Scientist: What surface does this antibody Fv cover on its target, an SCP2 domain-containing protein from Oceanospirillales?

Colleague: A largely hydrophobic helical patch, bordered by charged and polar residues. Everything I describe, structures and outcomes alike, is predicted by a model and untested experimentally.

Scientist: The target sequence is MKFRLLLIGLGFLMKRASSNNPAFIKKLEGKDMSFEISSDDGVCRAFRVKDNKVSSSGGQAKDPEFCLRFNTAEEGFKALTAKNAQLAFMKGIQDKTIRVEGNPMSLMWFQGIAGMVVPKKKKKKKKEAA

The starting binder, numbered sequentially along each chain, is VH: EVQLQESGPSLVKPSQTLSLTCSVTGDSDFFKLWSWIRKFPGNKLEYMGYIFLGVITNYHPSLKSRISITRDTSKNQYYLQLNSVTTEDTATYYCAREPENYWGQGTSVTVSS VL: DIVLTQSPATLSVTPGDSVSLSCRASQSVGLDLHWYQQKSHESPRLLIKYAKELESGIPSRFSGSGSGTDFTLSINSVETEDFGMYFCQQIKSELLTFGGGTKLEIK

Co-folded model of the target and the binder:
Amino acid sequence: MKFRLLLIGLGFLMKRASSNNPAFIKKLEGKDMSFEISSDDGVCRAFRVKDNKVSSSGGQAKDPEFCLRFNTAEEGFKALTAKNAQLAFMKGIQDKTIRVEGNPMSLMWFQGIAGMVVPKKKKKKKKEAA
Amino acid sequence: EVQLQESGPSLVKPSQTLSLTCSVTGDSDFFKLWSWIRKFPGNKLEYMGYIFLGVITNYHPSLKSRISITRDTSKNQYYLQLNSVTTEDTATYYCAREPENYWGQGTSVTVSS
Amino acid sequence: DIVLTQSPATLSVTPGDSVSLSCRASQSVGLDLHWYQQKSHESPRLLIKYAKELESGIPSRFSGSGSGTDFTLSINSVETEDFGMYFCQQIKSELLTFGGGTKLEIK
């Protein structure tokens, strides 16, 4: 439940930033791609980047540049809201509870733009080092 | 500020393994590509490969059978091993961080009998 | 692999001339292309990032243009410190690659 809401919220924040945050819009320049964040227990959200805008929808992305997959929604929520996201991701990848498929350059780009829209203080949500 | 510095031998004999160290100060971010790049005497650059998240590597296809890039997180260092070198591996070797593109000063390695 | 072809291989000019250096990719890289300068005995220096963005501290006489497969680095009124090697690099694919380089030399 929390992980699904977190991803919906991230999609909303990125869509809004596409309209009103010049620094965020600059990071979208030249991008035409999709990516996917999911858990094996049924949460899946597709993100689409085109024409300097981000949109998202439930379900699988078509031809994603990368997929970020978690064994469970709970692990996905914990990793994305962790105080030290880089350590949580590194540990999860080593333990195979987090899987990254596709282009690591696109994942690094995603981390950067996610950091631009996530509130710094608790209560939330998706937080990654920028 | 991020700083990278290469260290290792300047002379290696053919068929030996070339081992280089990149020491990093000012950054321990695993969400970057930690790369090795070399410049040949004819002023050609070759991207040799990287390590990402301390465990994910990708290598130039021509080097894949004899290259290894590893990282020691406790020392903030990462390493290049290139096996079975020949005189064609004579080059200046650089470590670098992508995407922000910080480079070490480079270390010259000659492979010669 | 994405192959980058730079031309010309050598460009001989007089200080004050304006020049353009070409980089062509074997497949589209969008805007994911950087330009570097490398002078003798120095590490490469990033000049232009993402095809068109001038790196902080780089003189405004340098500019980049293009997208997709065809890219240009322009130097307006070459100065004596500009002579050296110029490389393009694509950062689109999982394996980054460099072009073969253009040597800018004094005529």

For the first candidate, is heavy L to W at position 33, with light E to I at 94, predicted to bind better or worse?

Colleague: Far worse. Heavy L33 rests on target M105 and M108, and light E94 hydrogen-bonds to the target N103 backbone. Tryptophan may crowd the methionines, and isoleucine's side chain cannot hydrogen-bond, but the candidate has no reliable pose to inspect.

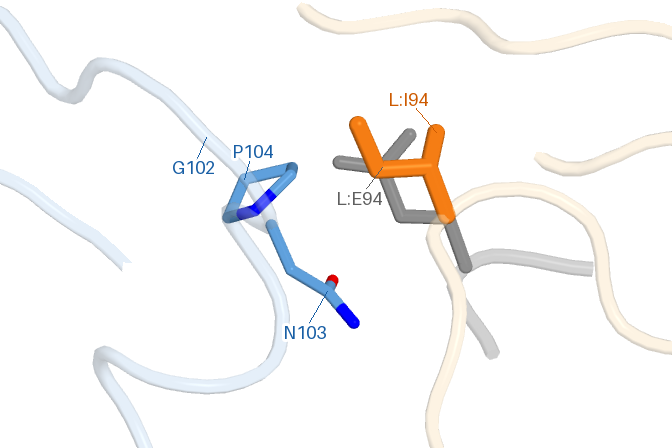
Light E to I at 94 near target G102, N103 and P104, with the old side chain gray, the new orange and target residues blue. Throughout, dashed lines are the polar contacts of just the one model drawn; a bond that most other predictions lack is treated as absent in the text.

Scientist: Does heavy F to Y at 30, with heavy Y to P at 50, compromise binding?

Colleague: Yes, severely, the model predicts. Originally heavy F30 contacts target Q86 and M90, and heavy Y50 lies against target P104. Proline removes that ring and may distort the backbone, though the new pose is too uncertain to tell.

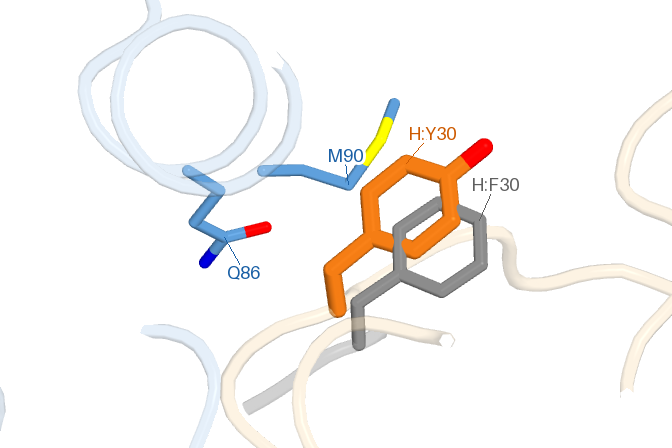
Heavy F to Y at 30, with target Q86 and M90.

Scientist: Characterise heavy V to Q at 55 with light G to S at 30.

Colleague: Greatly improved predicted binding, so this becomes the working design. Heavy Q55 keeps valine's contact with target I93 but loses Q94. Light position 30, previously unengaged, now hydrogen-bonds to the target G30 backbone. That may help, but neither replacement is isolated.

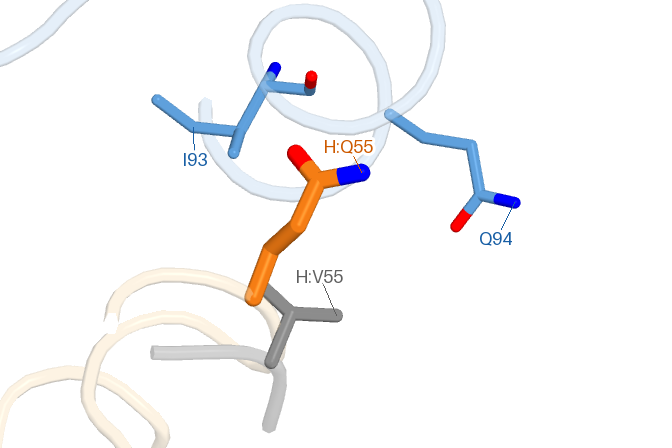
Heavy V to Q at 55, with target I93 and Q94.

Scientist: What's your verdict on heavy F to Y at 31 with heavy P to V at 99?

Colleague: Strongly unfavourable; predicted binding falls. Tyrosine keeps target Q86 and Q111 and hydrogen-bonds to the A85 backbone, but leaves F89. Valine keeps target M105 and loses M108. The added hydroxyl may fit poorly in this greasy patch.

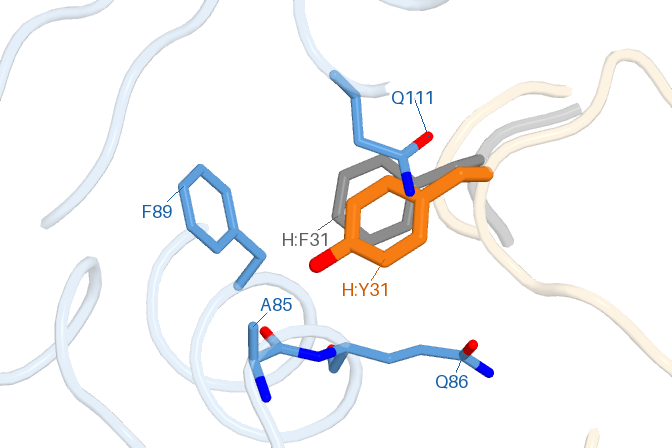
Heavy F to Y at 31, with target A85, Q86, F89 and Q111.

Scientist: Should I order heavy N to G at 58 with light E to K at 94?

Colleague: Expect about the same binding, so the working design stays. Heavy 58 has no lasting contact either way. Light K94 still touches target N103, giving up G102 and the backbone hydrogen bond.

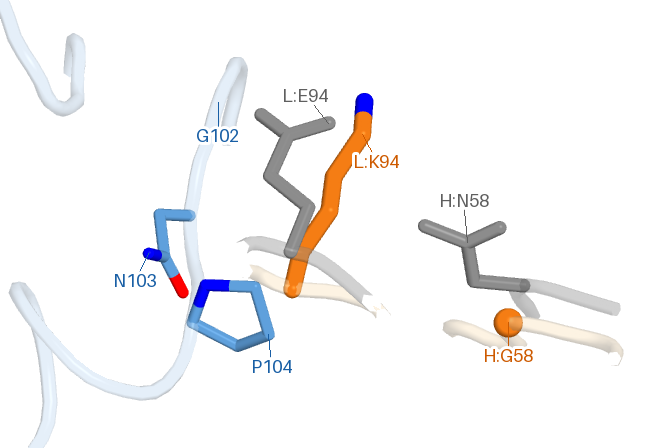
Light E to K at 94 and heavy N to G at 58, with target G102, N103 and P104.

Scientist: Does heavy D to Y at 29, with heavy Y to T at 50, cost anything?

Colleague: Yes, a great deal of predicted binding. Heavy 29 goes from grazing target Q86 to packing against it and bonding to the K126 backbone. But heavy T50 loses target P104. Aromatic rings stack well on proline, so I suspect that loss.

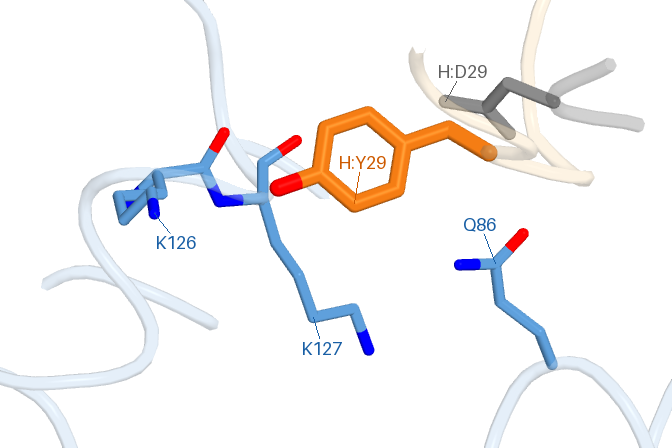
Heavy D to Y at 29, with target Q86, K126 and K127.

Scientist: How would you describe heavy D to G at 27 with heavy F to T at 52?

Colleague: Badly impaired binding, as modelled. Heavy 27 stays clear of the target. Heavy F52 spans target P104, L107 and M108, whereas threonine reaches only P104, probably leaving hydrophobic surface uncovered.

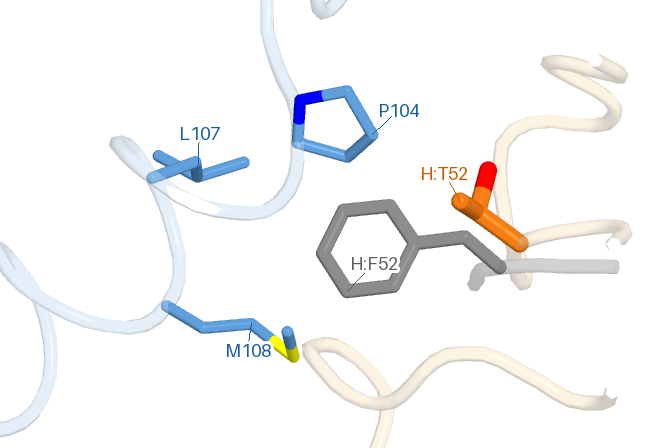
Heavy F to T at 52, with target P104, L107 and M108.

Scientist: Your verdict on heavy D to T at 27 with light S to N at 30?

Colleague: Neutral; predicted binding is flat. Heavy 27 remains unengaged. Light N30 only brushes target G30, so serine's hydrogen bond seems dispensable, perhaps offset by a salt bridge from light K92 to target E65.

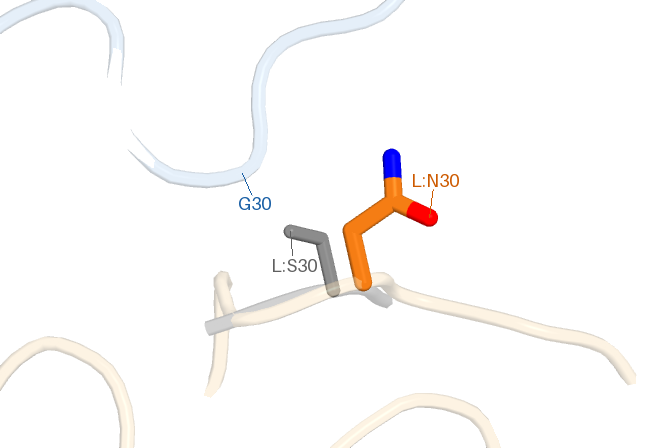
Light S to N at 30, with target G30.

Scientist: Better or worse with heavy S to N at 28, heavy F to T at 31 and light L to A at 31?

Colleague: Neither, by prediction. Heavy 28 loses its backbone bond to target Q86, and heavy T31 gives up Q86, F89 and Q111. Light 31 shifts from target E29 to G30 and K31, adding a backbone hydrogen bond. That may compensate, but losing F89 alone seems a poor explanation for the earlier tyrosine result.

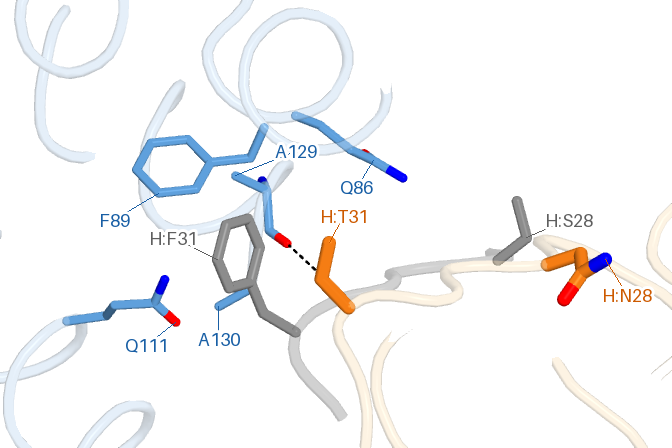
Heavy F to T at 31 and S to N at 28, with target Q86, F89, Q111, A129 and A130.

Scientist: Does binding suffer with heavy S to G at 28, F to L at 30 and F to R at 52?

Colleague: Yes, the predicted drop is large, and no dependable pose emerges. In the working design, heavy S28 and F30 engage target Q86, with F30 also on M90. Arginine at heavy 52 would bring charge onto target P104, L107 and M108, a plausible liability.

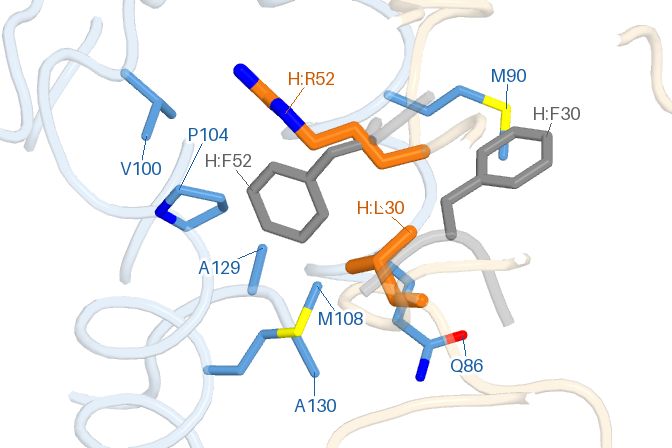
Heavy F to L at 30 and F to R at 52, with target Q86, M90, V100, P104, M108, A129 and A130.

Scientist: Characterise heavy Y to F at 50, heavy F to Y at 52 and light S to N at 93.

Colleague: Impaired predicted binding. Heavy F50 retains target P104, while heavy Y52 keeps L107 and M108 but loses P104. Light 93 remains marginal, and light E94 lets go of target N103. Even hydroxyl placement may matter here.

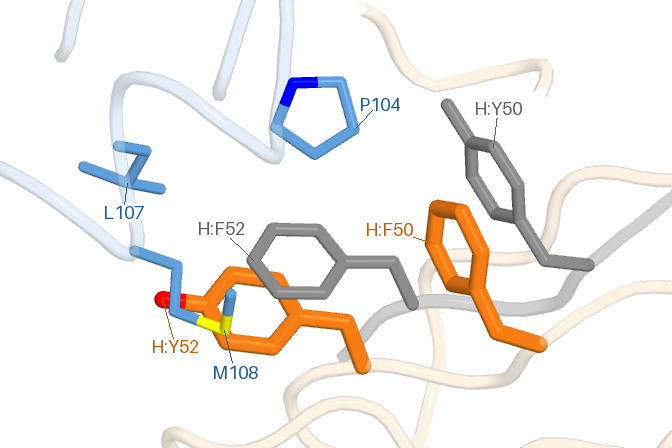
Heavy F to Y at 52 and Y to F at 50, with target P104, L107 and M108.

Scientist: What verdict for light L to I at 31, S to T at 93 and E to K at 94?

Colleague: Favourable; predicted binding rises, making this the working design. Light 31 moves from target E29 onto G30 and K31, and light Y50 gains target W109. Light 93 still skims target N103, and light K94 keeps G102 and N103 without the hydrogen bond. Lysine was in a neutral pair earlier, so the new packing may matter more.

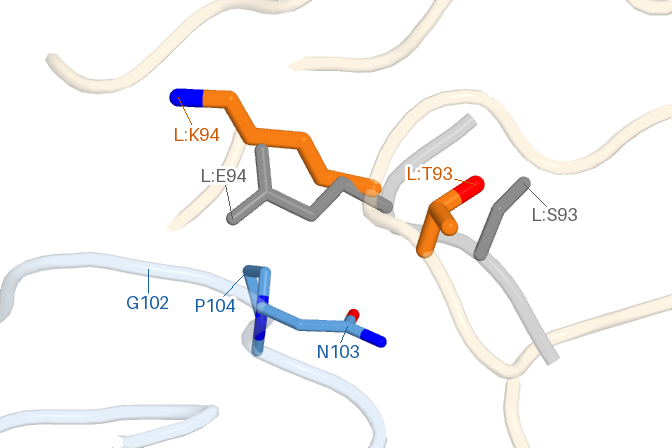
Light E to K at 94 and S to T at 93, with target G102, N103 and P104.

Scientist: Would heavy L to E at 53 with heavy T to V at 57 bind better or worse?

Colleague: Better, in the prediction, and both carry forward. Heavy E53 keeps target I93 and adds M90, presumably through its carbon stem, while heavy F30 gains target L87. Heavy 57 stays out of contact, though it could act indirectly.

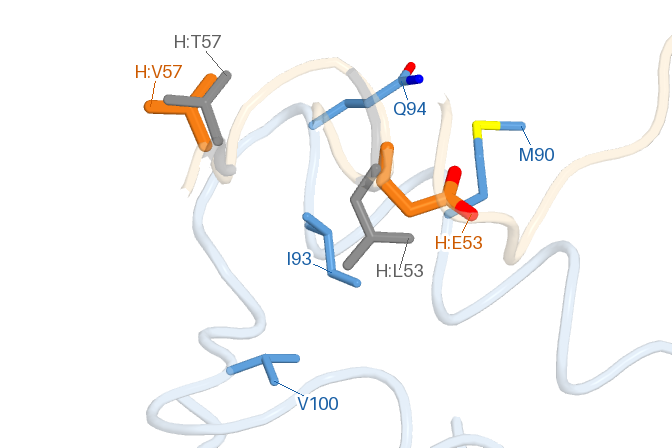
Heavy L to E at 53 and T to V at 57, with target M90, I93, Q94 and V100.

Scientist: Is binding compromised by heavy F to I at 30, heavy P to V at 99 and light Y to F at 50?

Colleague: No, it's predicted to match the working design. Heavy I30 preserves target Q86, L87 and M90, light F50 preserves W109, and heavy V99 adds M105 to M108. Valine's tolerance here points suspicion for the earlier drop toward heavy Y31.

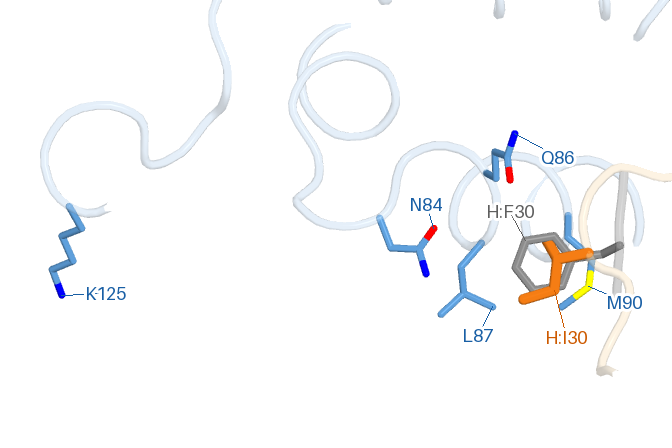
Heavy F to I at 30, with target N84, Q86, L87, M90 and K125.

Scientist: How does heavy Q to V at 55 with heavy E to Q at 98 fare?

Colleague: Predicted binding is unchanged. Either residue at heavy 55 meets target I93, and heavy 98 loses only glancing contact with target M105 and M108. Glutamine at 55 looks inessential in this setting.

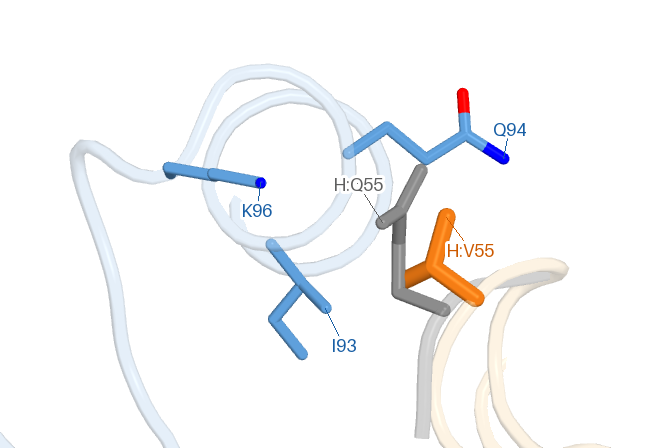
Heavy Q to V at 55, with target I93, Q94 and K96.

Scientist: And your verdict on heavy E to G at 98, heavy P to M at 99 and light I to L at 91?

Colleague: Neutral; modelled binding holds level. Heavy G98 loses its faint contacts. Heavy M99 keeps target M108, light L91 keeps its backbone bond to target N103, and both add M105, without evident benefit.

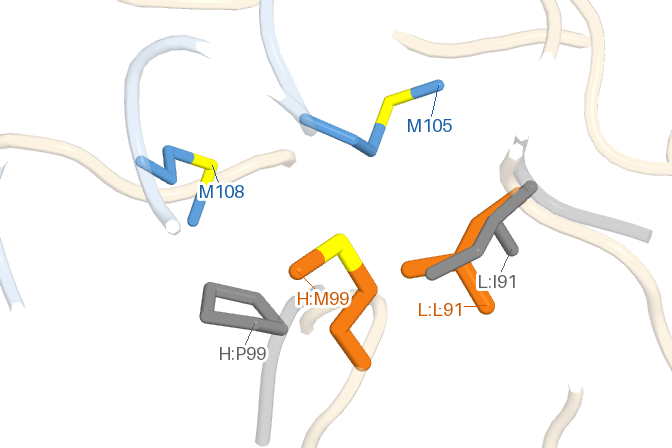
Heavy P to M at 99 and light I to L at 91, with target M105 and M108.

Scientist: Which design is best overall?

Colleague: The one carrying heavy E53, Q55 and V57 with light S30, I31, T93 and K94. It has a confident modelled interface and far better predicted binding than the start: VH: EVQLQESGPSLVKPSQTLSLTCSVTGDSDFFKLWSWIRKFPGNKLEYMGYIFEGQIVNYHPSLKSRISITRDTSKNQYYLQLNSVTTEDTATYYCAREPENYWGQGTSVTVSS VL: DIVLTQSPATLSVTPGDSVSLSCRASQSVSIDLHWYQQKSHESPRLLIKYAKELESGIPSRFSGSGSGTDFTLSINSVETEDFGMYFCQQIKTKLLTFGGGTKLEIK

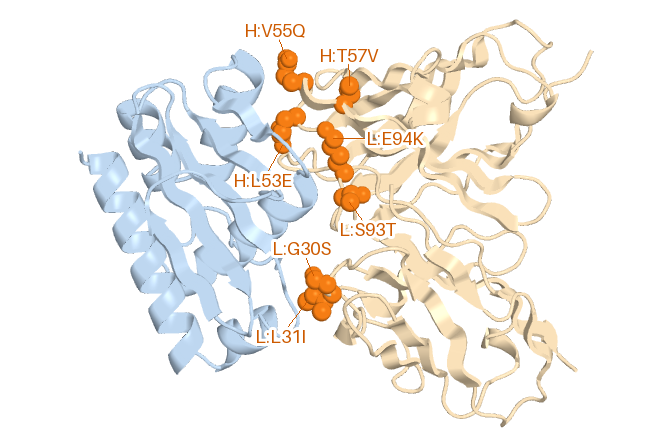
The whole final complex, target pale blue and binder pale orange, with side chains that differ from the start as orange spheres.

Scientist: So what does this target want?

Colleague: The predictions favour hydrophobic cover for target P104, M105 and M108, from heavy L33, Y50 and F52 and a nonpolar heavy 99. Target M90 and I93 suit phenylalanine or isoleucine at heavy 30 and glutamate at heavy 53. The light chain holds the rim: I31 against target G30 and K31, an aromatic 50 on target W109, and backbone bonds from 91 to 93 to target N103. Light D32, K52, E53 and K92 pair with target K31, E29, K27 and E65, respectively.

Avoid removing the rings at heavy 50 and 52, and be wary of tryptophan at heavy 33 or tyrosine at heavy 30, 31 or 52. Those replacements all came with others, so individual blame remains an inference.